Nanobody design against a bacterial DUF1569 domain

An arginine with a glutamate right beside it marks a mostly helical site on the target, a bacterial DUF1569 domain-containing protein. The binder is a nanobody of 120 residues. Every structure and every effect on binding described here is a prediction model's informed guess, and none is a measurement.

Target sequence: MTLDLPTLNKLNNYIPRCSVRNEKVSKWTVGMQIEHCLLGTRGICSALVKSKPNAGKIKKGFLRRIIFLTGTIPRGRGKSPDAALPNEQTTESELRELLAEASLSAQKAAESDCDCWWKHFAFGVMKRDEALRFVEIHNKHHLKIISDILSHN

Starting nanobody: QVQLQESGGGLVQPGGSLRLSCAASGSIYGLGTMGWYRQDPGKGRELVALISRSGSTNYAGSVKGRFTISRDNAKNTVYLEMSSLKPEDTAVYYCNALYRTPDGLVFEFWGQGTQVTVSS

Co-folded model of the target and the binder:
């Protein structure tokens, strides 16, 4: 699979506005939205690289099918894992370092075996290409939240 | 502190090639990931390419296969070899370097930028 994670560049463009907050839209600042996405991207891609490839069949639930068909995640559904919780104090430079780490991890994941996998706590096992698409879907969800935060400030 | 000096920009025809260089000087022993960003007028800086201290790389999808990032740790210099240049590659290109202190602080350094113009 050719890696193309355009959401990483979109997230990068918002880093200078990381301190912006609008609690009518989200309890998180723009920077916290970015950090959450980057922690998730790095975590998923690291898990793909560390996995032992498995060509077995994967059972897909109804909600998972809807998310992949629509390319969207409903707002207010689900709980972030502790490893992806952002810190209010993260600076622009720290966000840019995390972006670099996430981007490099994504490249390693794209170079991994296509049967490498990652397990989502709610949606089950995703093979490499599906997991990378989920990263994009997840990041687009938060980019829309960022856009809403910024459109009313 | 770290200073970054870019060179190699200029005017080139579509399909042409350029090689950008970025020499790092100063307190360079802590430098980690280096890279290139580019900026169109009125827009934010777009990630173009990254290279880790160990040589691992990443490229934006729009430049993959056409651009190559490399670094010479002995000369403390990072390069961007640009081929098959397109008008949409026209931008100011900035060198970026990241430094993490032993106690976990992250510092970021930017070059002054070098103009690349791709026009017939």
């Amino acid at each position: 699979m050719t890696l193309d994670l355009p959401t990483l560049n979109k997230l990068n463009n918002y880093i200078p506005r990381c301190s912006v907050r609008n609690e009518k839209v989200s309890k998180w600042t723009v920077g916290m939205q970015i950090e959450h996405c980057l922690l998730g991207t790095r975590g998923i891609c690291s898990a793909l690289v560390k996995s032992k490839p498995n060509a077995g069949k994967i059972k897909k639930g109804f909600l998972r099918r809807i998310i992949f068909l629509t390319g969207t995640i409903p707002r207010g559904r689900g709980k972030s894992p502790d490893a992806a919780l952002p810190n209010e104090q993260t600076t622009e430079s720290e966000l840019r370092e995390l972006l670099a780490e996430a981007s490099l991890s994504a490249q390693k994941a794209a170079e991994s075996d296509c049967d490498c996998w990652w397990k989502h706590f709610a949606f089950g096992v995703m093979k490499r290409d599906e997991a990378l698409r989920f990263v994009e879907i997840h990041n687009k969800h938060h980019l829309k939240i960022i856009s809403d935060i910024l459109s009313h400030n | 502190q770290v200073q970054l000096q870019e060179s190699g920009g200029g005017l080139v025809q579509p399909g042409g090639s350029l090689r950008l260089s970025c020499a790092a000087s100063g307190s360079i022993y802590g430098l980690g990931t280096m890279g290139w960003y580019r900026q169109d007028p009125g827009k934010g800086r777009e990630l173009v390419a990254l290279i880790s201290r160990s040589g691992s790389t990443n490229y934006a999808g729009s430049v993959k296969g056409r651009f190559t990032i490399s670094r010479d740790n002995a000369k403390n210099t990072v390069y961007l070899e640009m081929s098959s240049l397109k008008p949409e590659d026209t931008a100011v290109y900035y060198c970026n370097a990241l430094y993490r202190t032993p106690d976990g602080l992250v510092f970021e350094f930017w070059g002054q930028g070098t103009q690349v113009t791709v026009s017939s």

Residues are numbered sequentially along each chain, without an antibody numbering scheme. The arginine is the target's Arg96. At the start, the binder's framework residues Tyr37 and Trp110 rest against it, while CDR3 covers the target's Ser93, Glu94, Arg96 and Glu97. CDR2 lies farther along the helix, by the target's Ala100 and Ser103. The backbones of binder Arg45 and Leu47 hydrogen-bond to target Asn12 and Asn9, respectively. Substitutions are always in the binder, and each design is built on and compared with the running best, initially the starting nanobody.

The first design combines S52E and V106L. Ser52 in CDR2 grazes the target's Leu104, and Val106 in CDR3 lies against target Ser93, Glu94 and Glu97. Predicted affinity is lower, and the model cannot place the binder reliably. A charge beside a leucine may be unwelcome, or the larger residue at 106 may crowd the helix, but the two effects cannot be separated.

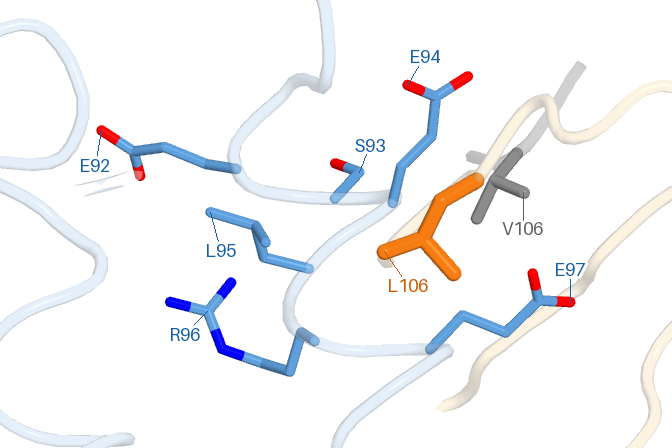
V106L overlaid on the earlier pose near target Ser93, Glu94 and Glu97, with the old side chain gray, the new one orange and the target's residues blue. Throughout, dashed lines are the polar contacts of just the one model drawn; some don't hold up in repeat predictions, and the text doesn't count them.

T57I changes a CDR2 threonine that only brushes the target's Leu104 and Gln107. This design is less likely to bind, by the model, and has no dependable pose. Such faint contacts do not explain the loss.

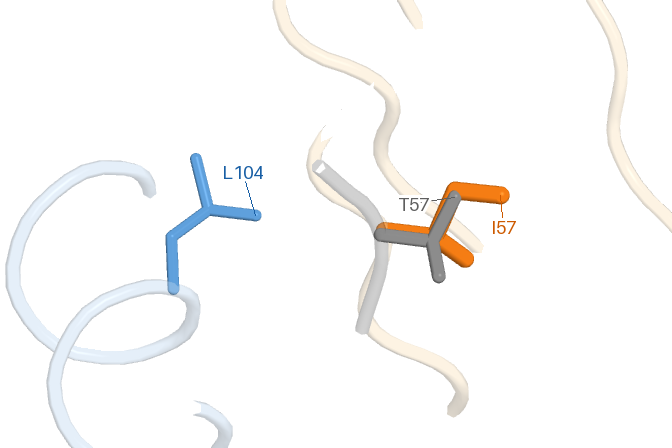
T57I beside target Leu104.

E108Q replaces a CDR3 glutamate that sits against the target's Ser93 and Arg96 and forms a salt bridge with the arginine. Predicted affinity drops, and the binder's position becomes uncertain. Glutamine has nearly the shape of glutamate but no charge, which suggests that the charge is what Arg96 needs.

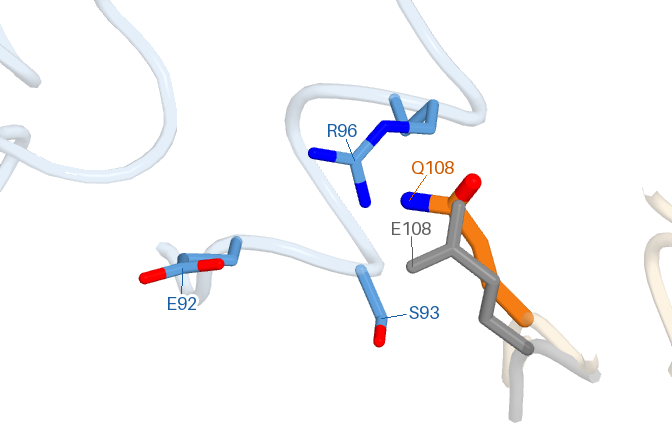
E108Q overlaid on the earlier pose, with target Glu92, Ser93 and Arg96.

R100L alters the neighboring ion pair, in which the binder's Arg100 meets the target's Glu97. By the model, binding is less likely, and no convincing complex emerges. Leucine cannot pair with a carboxylate, so the missing salt bridge is the probable cause.

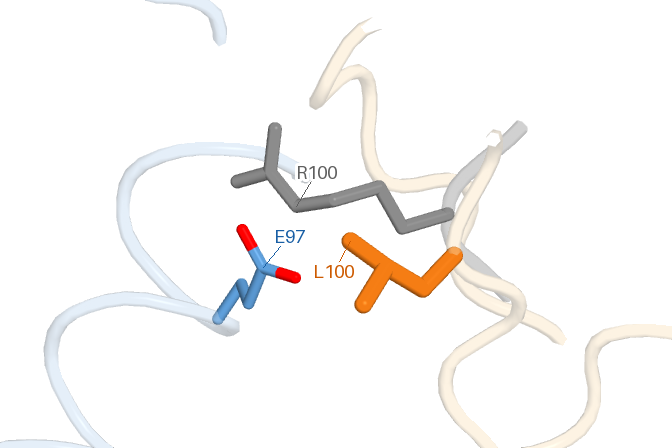
R100L overlaid on the earlier pose, with target Glu97.

E108K reverses the charge of the binder glutamate that touches target Ser93 and pairs with Arg96. The result is a lower predicted affinity, without a settled pose. Lysine presumably both forfeits the salt bridge and repels the arginine. The starting nanobody is still the running best.

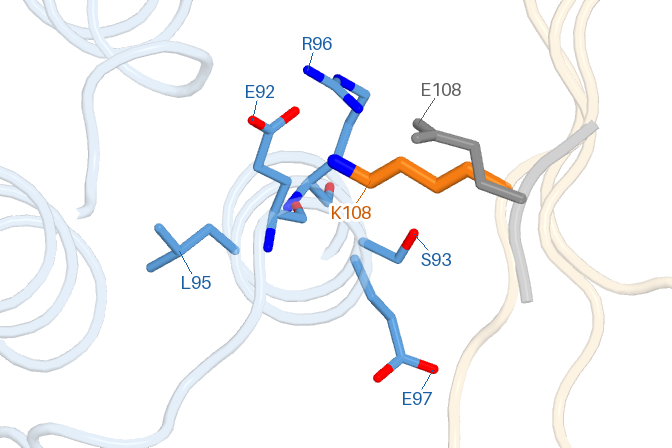
E108K overlaid on the earlier pose near target Ser93, Arg96 and Glu97.

L98F and T101G come together in CDR3. Leu98 leans on the target's Glu97, while Thr101 has no lasting contact with the target. This design is far more likely to bind, by the model, and becomes the running best with both substitutions carried forward. Phe98 reaches target Arg96 as well as Glu97, and Gly101 stays clear of the target. Elsewhere, binder Leu50 picks up target Leu104, while binder Val106 leaves target Ser93 and the hydrogen bond from binder Leu47 to target Asn9 disappears. A flat ring plausibly covers the long arginine and glutamate side chains better than leucine does. Glycine could also help the loop settle, however, so the gain belongs to the pair.

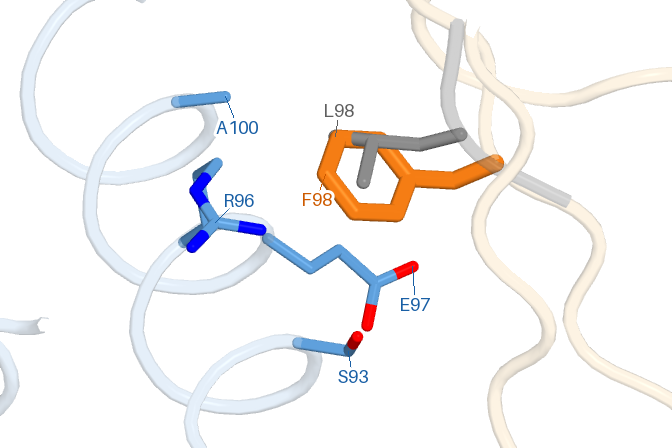
L98F among target Ser93, Arg96, Glu97 and Ala100.

S56D changes a CDR2 serine that sits just within reach of the target's Leu104 and Lys108. Predicted affinity is higher, and the substitution joins the running best. Asp56 lies against Lys108 and forms a salt bridge with it. The gain probably comes from giving that lysine an opposite charge, at a position where serine has little contact to lose.

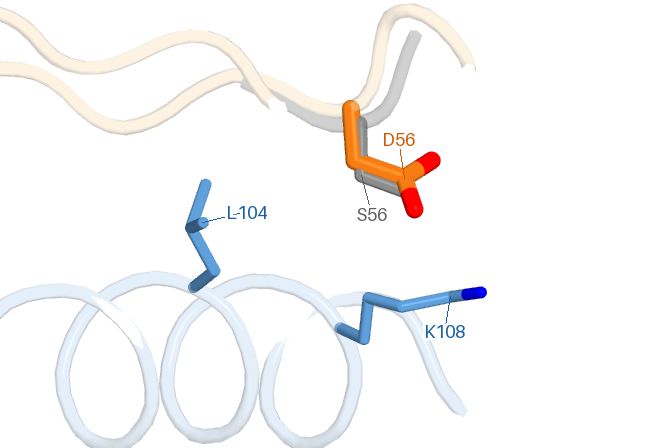
S56D with target Leu104 and Lys108.

S52I puts a branched hydrophobic residue in place of the serine that skims the target's Leu104. The model rates this design much less likely to bind and finds no reliable pose. Isoleucine might seem a natural partner for leucine, but both replacements tried here, this one and the earlier glutamate, are larger than serine. The position may have little room, or the serine may help shape CDR2.

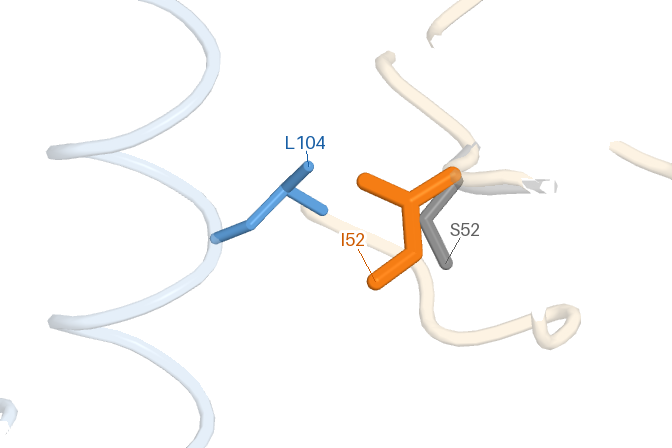
S52I overlaid on the earlier pose, with target Leu104.

N58E replaces a CDR2 asparagine that hydrogen-bonds to the backbone of target Ser103 and touches Ser103, Leu104 and Gln107. Predicted affinity is far lower, and the model cannot settle on a complex. A likely reason is that a carboxylate is costly to shield from water on this uncharged, partly hydrophobic patch.

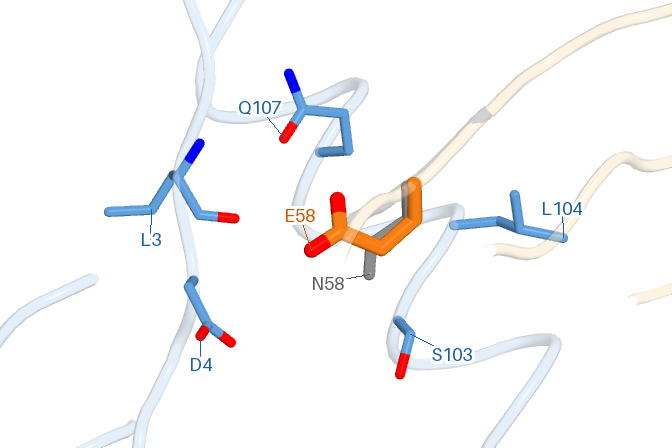
N58E near target Leu3, Ser103, Leu104 and Gln107.

R100G removes the binder side chain that forms the salt bridge with target Glu97. Binding becomes less likely, by the model. The binder still docks, but Gly100 makes no consistent contact with the target. Leucine and glycine differ widely in size and both fall short of arginine, which points to the lost positive charge.

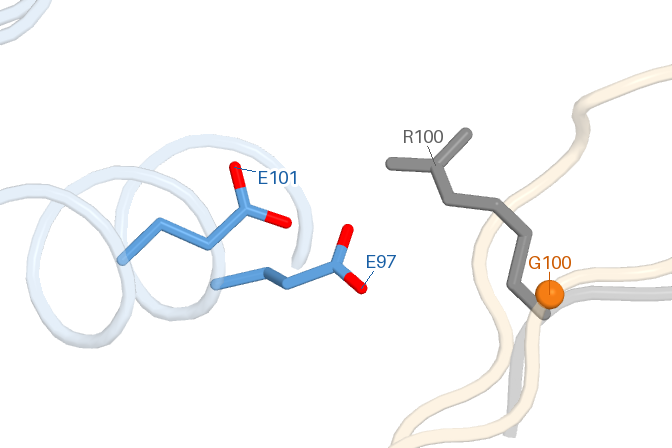
R100G with target Glu97 and Glu101.

F98E and R100L together change the ring lying on target Arg96 and Glu97 and the arginine paired with Glu97. Predicted affinity falls sharply, with no trustworthy pose. Glutamate at 98 could in principle pair with Arg96, but it also brings a negative charge near Glu97 just as that residue loses its partner. Since R100L is unfavorable alone in an earlier design, the share due to F98E is unclear.

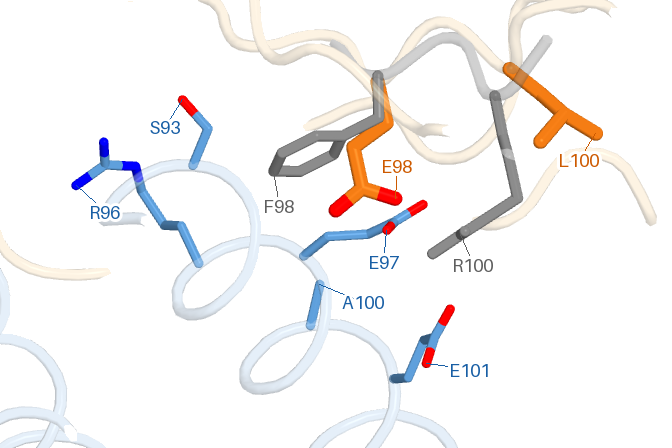
F98E and R100L overlaid on the earlier pose near target Arg96, Glu97 and Ala100.

L50S shortens a CDR2 leucine that rests on the target's Ala100 and Leu104. By the model, the design is far less likely to bind, and its placement is uncertain. A small polar serine probably leaves a gap over these nonpolar residues, removing hydrophobic contact from the middle of the site.

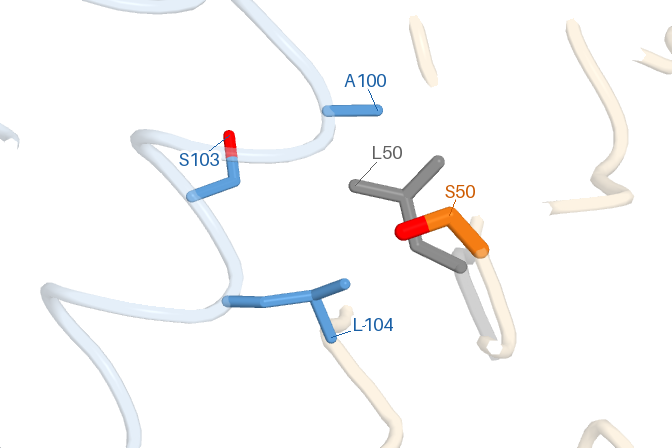
L50S with target Ala100, Ser103 and Leu104.

F98R swaps the ring over target Arg96 and Glu97 for a positively charged side chain. Predicted affinity is much lower, and no clear pose results. Arginine might pair with Glu97, but it would also sit beside Arg96, and binder Arg100 already serves the glutamate. A spot touching both charges seems to suit a neutral, nonpolar residue better.

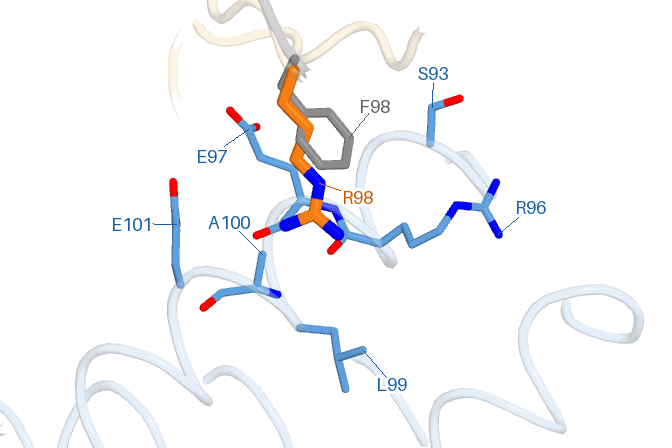
F98R overlaid on the earlier pose near target Arg96, Glu97 and Ala100.

N58F puts an aromatic ring in place of the asparagine that hydrogen-bonds to the target's Ser103 backbone and touches Ser103, Leu104 and Gln107. This design is more likely to bind, by the model, and is the new running best. Phe58 gives up that hydrogen bond and the Gln107 contact, keeps Ser103 and Leu104, and extends to the target's Leu3 and Leu8. The backbone hydrogen bond from binder Leu47 to target Asn9 also returns. Covering a cluster of leucines appears to be worth more than the polar contact it replaces, which fits the poor showing of glutamate here.

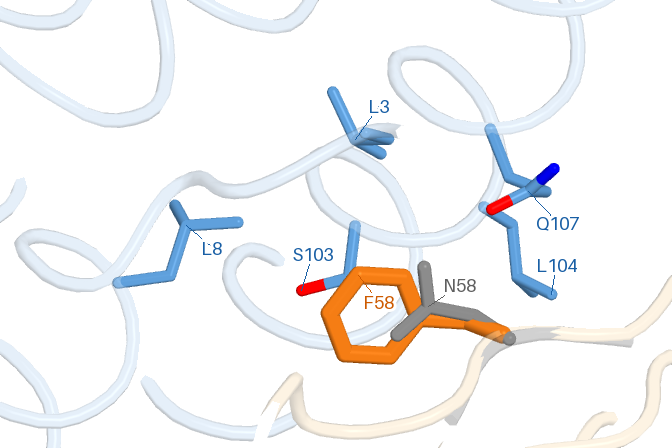
N58F among target Leu3, Leu8, Ser103, Leu104 and Gln107.

F58M is paired with E108Q. Phe58 covers target Leu3, Leu8, Ser103 and Leu104, while Glu108 rests on target Ser93 and Arg96, with a hydrogen bond to the serine and a salt bridge to the arginine. A large drop in predicted affinity follows. Met58 touches Gln107 instead of the leucines, and Gln108 only grazes its former partners. Binder Val106 regains target Ser93, but framework Tyr37 loses target Arg96, and the binder's backbone hydrogen bonds to target Asn9 and Asn12 vanish. Both ends of the interface seem to loosen. E108Q is unfavorable by itself in the starting nanobody, so methionine's own cost is unknown.

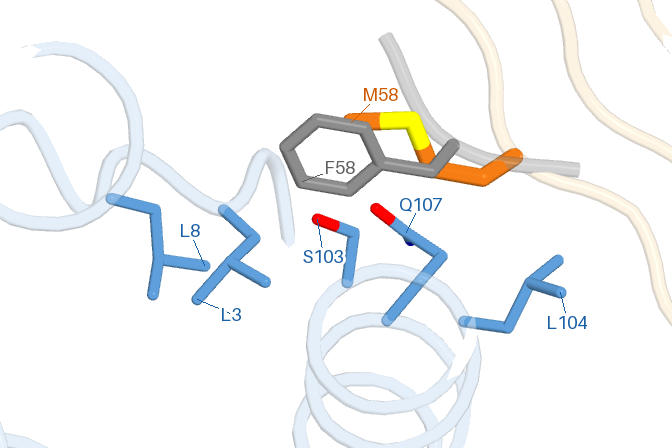
F58M with target Leu3, Leu8, Ser103, Leu104 and Gln107.

F98N and E108L change two binder residues that meet the target's Arg96: the ring that also covers Glu97, and the glutamate that also bonds to Ser93. The model finds binding much less likely. Asn98 keeps only a slight touch on Glu97, Leu108 rests against Arg96 with no salt bridge, and binder Tyr37 loses the arginine. Taking away both its aromatic cover and its countercharge probably explains the loss, though neither substitution is isolated.

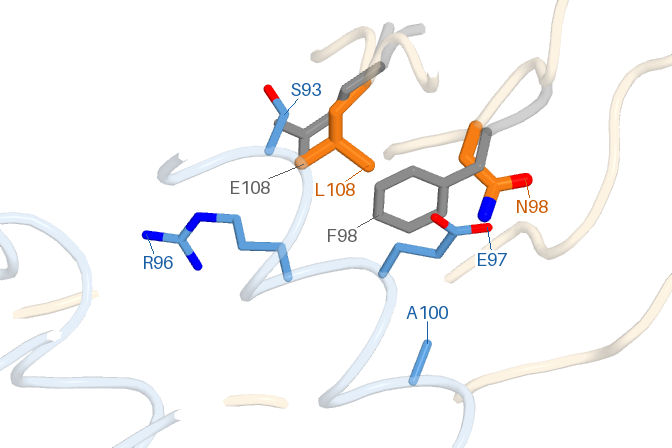
E108L and F98N with target Ser93, Arg96, Glu97 and Ala100.

E108T puts a short polar residue in place of the glutamate that hydrogen-bonds to target Ser93 and pairs with Arg96. Predicted affinity is lower. Thr108 forms hydrogen bonds with Ser93, backbone included, but no longer reaches Arg96. Binder Phe98 gains target Ala100 and binder Val106 gains target Ser93, while binder Tyr37 and Leu47 lose target Arg96 and Asn9, respectively. Bonding to the serine apparently cannot replace the salt bridge. Every replacement tried at 108 lacks the negative charge, and every design carrying one fares worse in the predictions.

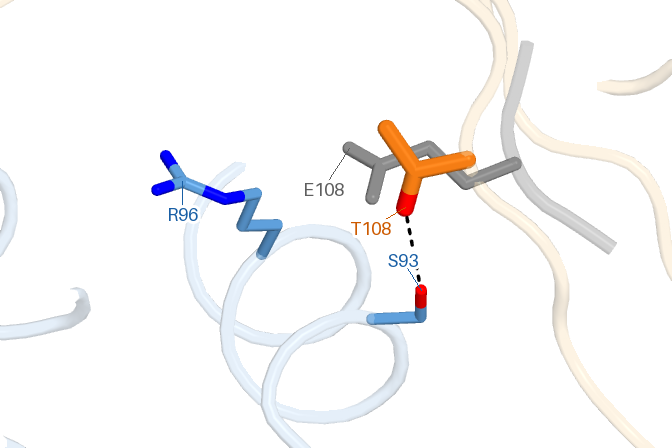
E108T with target Ser93 and Arg96.

F58P replaces the ring on target Leu3, Leu8, Ser103 and Leu104 with proline. The design is far less likely to bind, by the model. Pro58 touches Ser103, Leu104 and Gln107 but falls short of Leu3 and Leu8. Binder Ser52 now rests on target Leu104 and binder Lys64 on target Thr2, while binder Leu50 loses Leu104 and binder Asp56 no longer lies against target Lys108. Besides leaving part of the leucine cluster uncovered, proline probably distorts the strand and shifts its CDR2 neighbors.

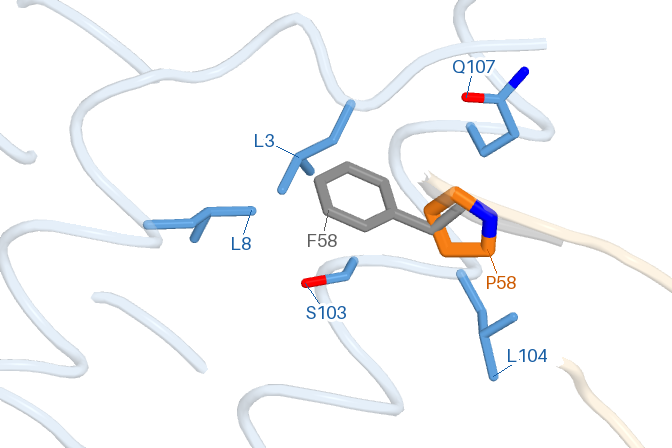
F58P with target Leu3, Leu8, Ser103, Leu104 and Gln107.

The best design overall carries S56D, N58F, L98F and T101G. Its predicted affinity is far higher than that of the starting nanobody, and the model is confident of its interface. In that complex, the binder's framework Lys64 also hydrogen-bonds to target Gln107 and to the backbone of target Leu3.

Final nanobody: QVQLQESGGGLVQPGGSLRLSCAASGSIYGLGTMGWYRQDPGKGRELVALISRSGDTFYAGSVKGRFTISRDNAKNTVYLEMSSLKPEDTAVYYCNAFYRGPDGLVFEFWGQGTQVTVSS

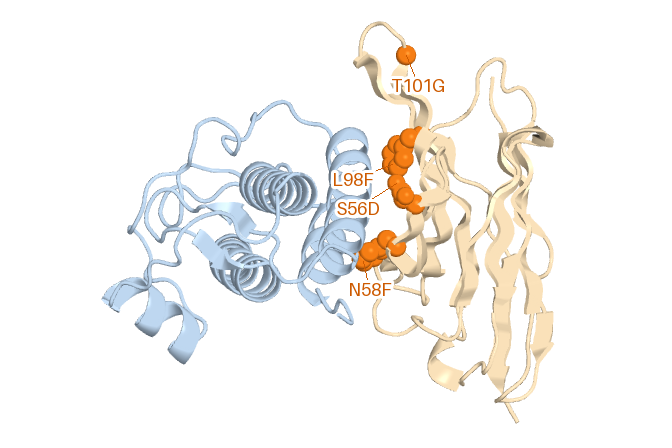
The whole final complex, with the target pale blue, the binder pale orange and the side chains that differ from the start as orange spheres.

The predictions favor a binder that matches the charges along the target's helix and covers the nonpolar surface between them. That means glutamate at binder position 108 for target Arg96, arginine at 100 for target Glu97, and aspartate at 56 for target Lys108. Hydrophobic bulk is favored at binder positions 50 and 58, with leucine over target Ala100 and Leu104 and phenylalanine reaching target Leu3 and Leu8. Phenylalanine at 98, over target Arg96 and Glu97, is also favored, though its gain appears only together with Gly101. Binder Tyr37 and Trp110 complete the cover around Arg96, and Val106 rests on target Glu94 and Glu97, but none of these is tested alone.

The predictions disfavor removing or reversing the charge at binder position 108, removing it at 100, and shrinking Leu50 to serine. They also argue against charged or small polar residues at 98, glutamate or proline at 58, and a bulkier residue at 52 or isoleucine at 57, even though those last two positions make so little contact with the target.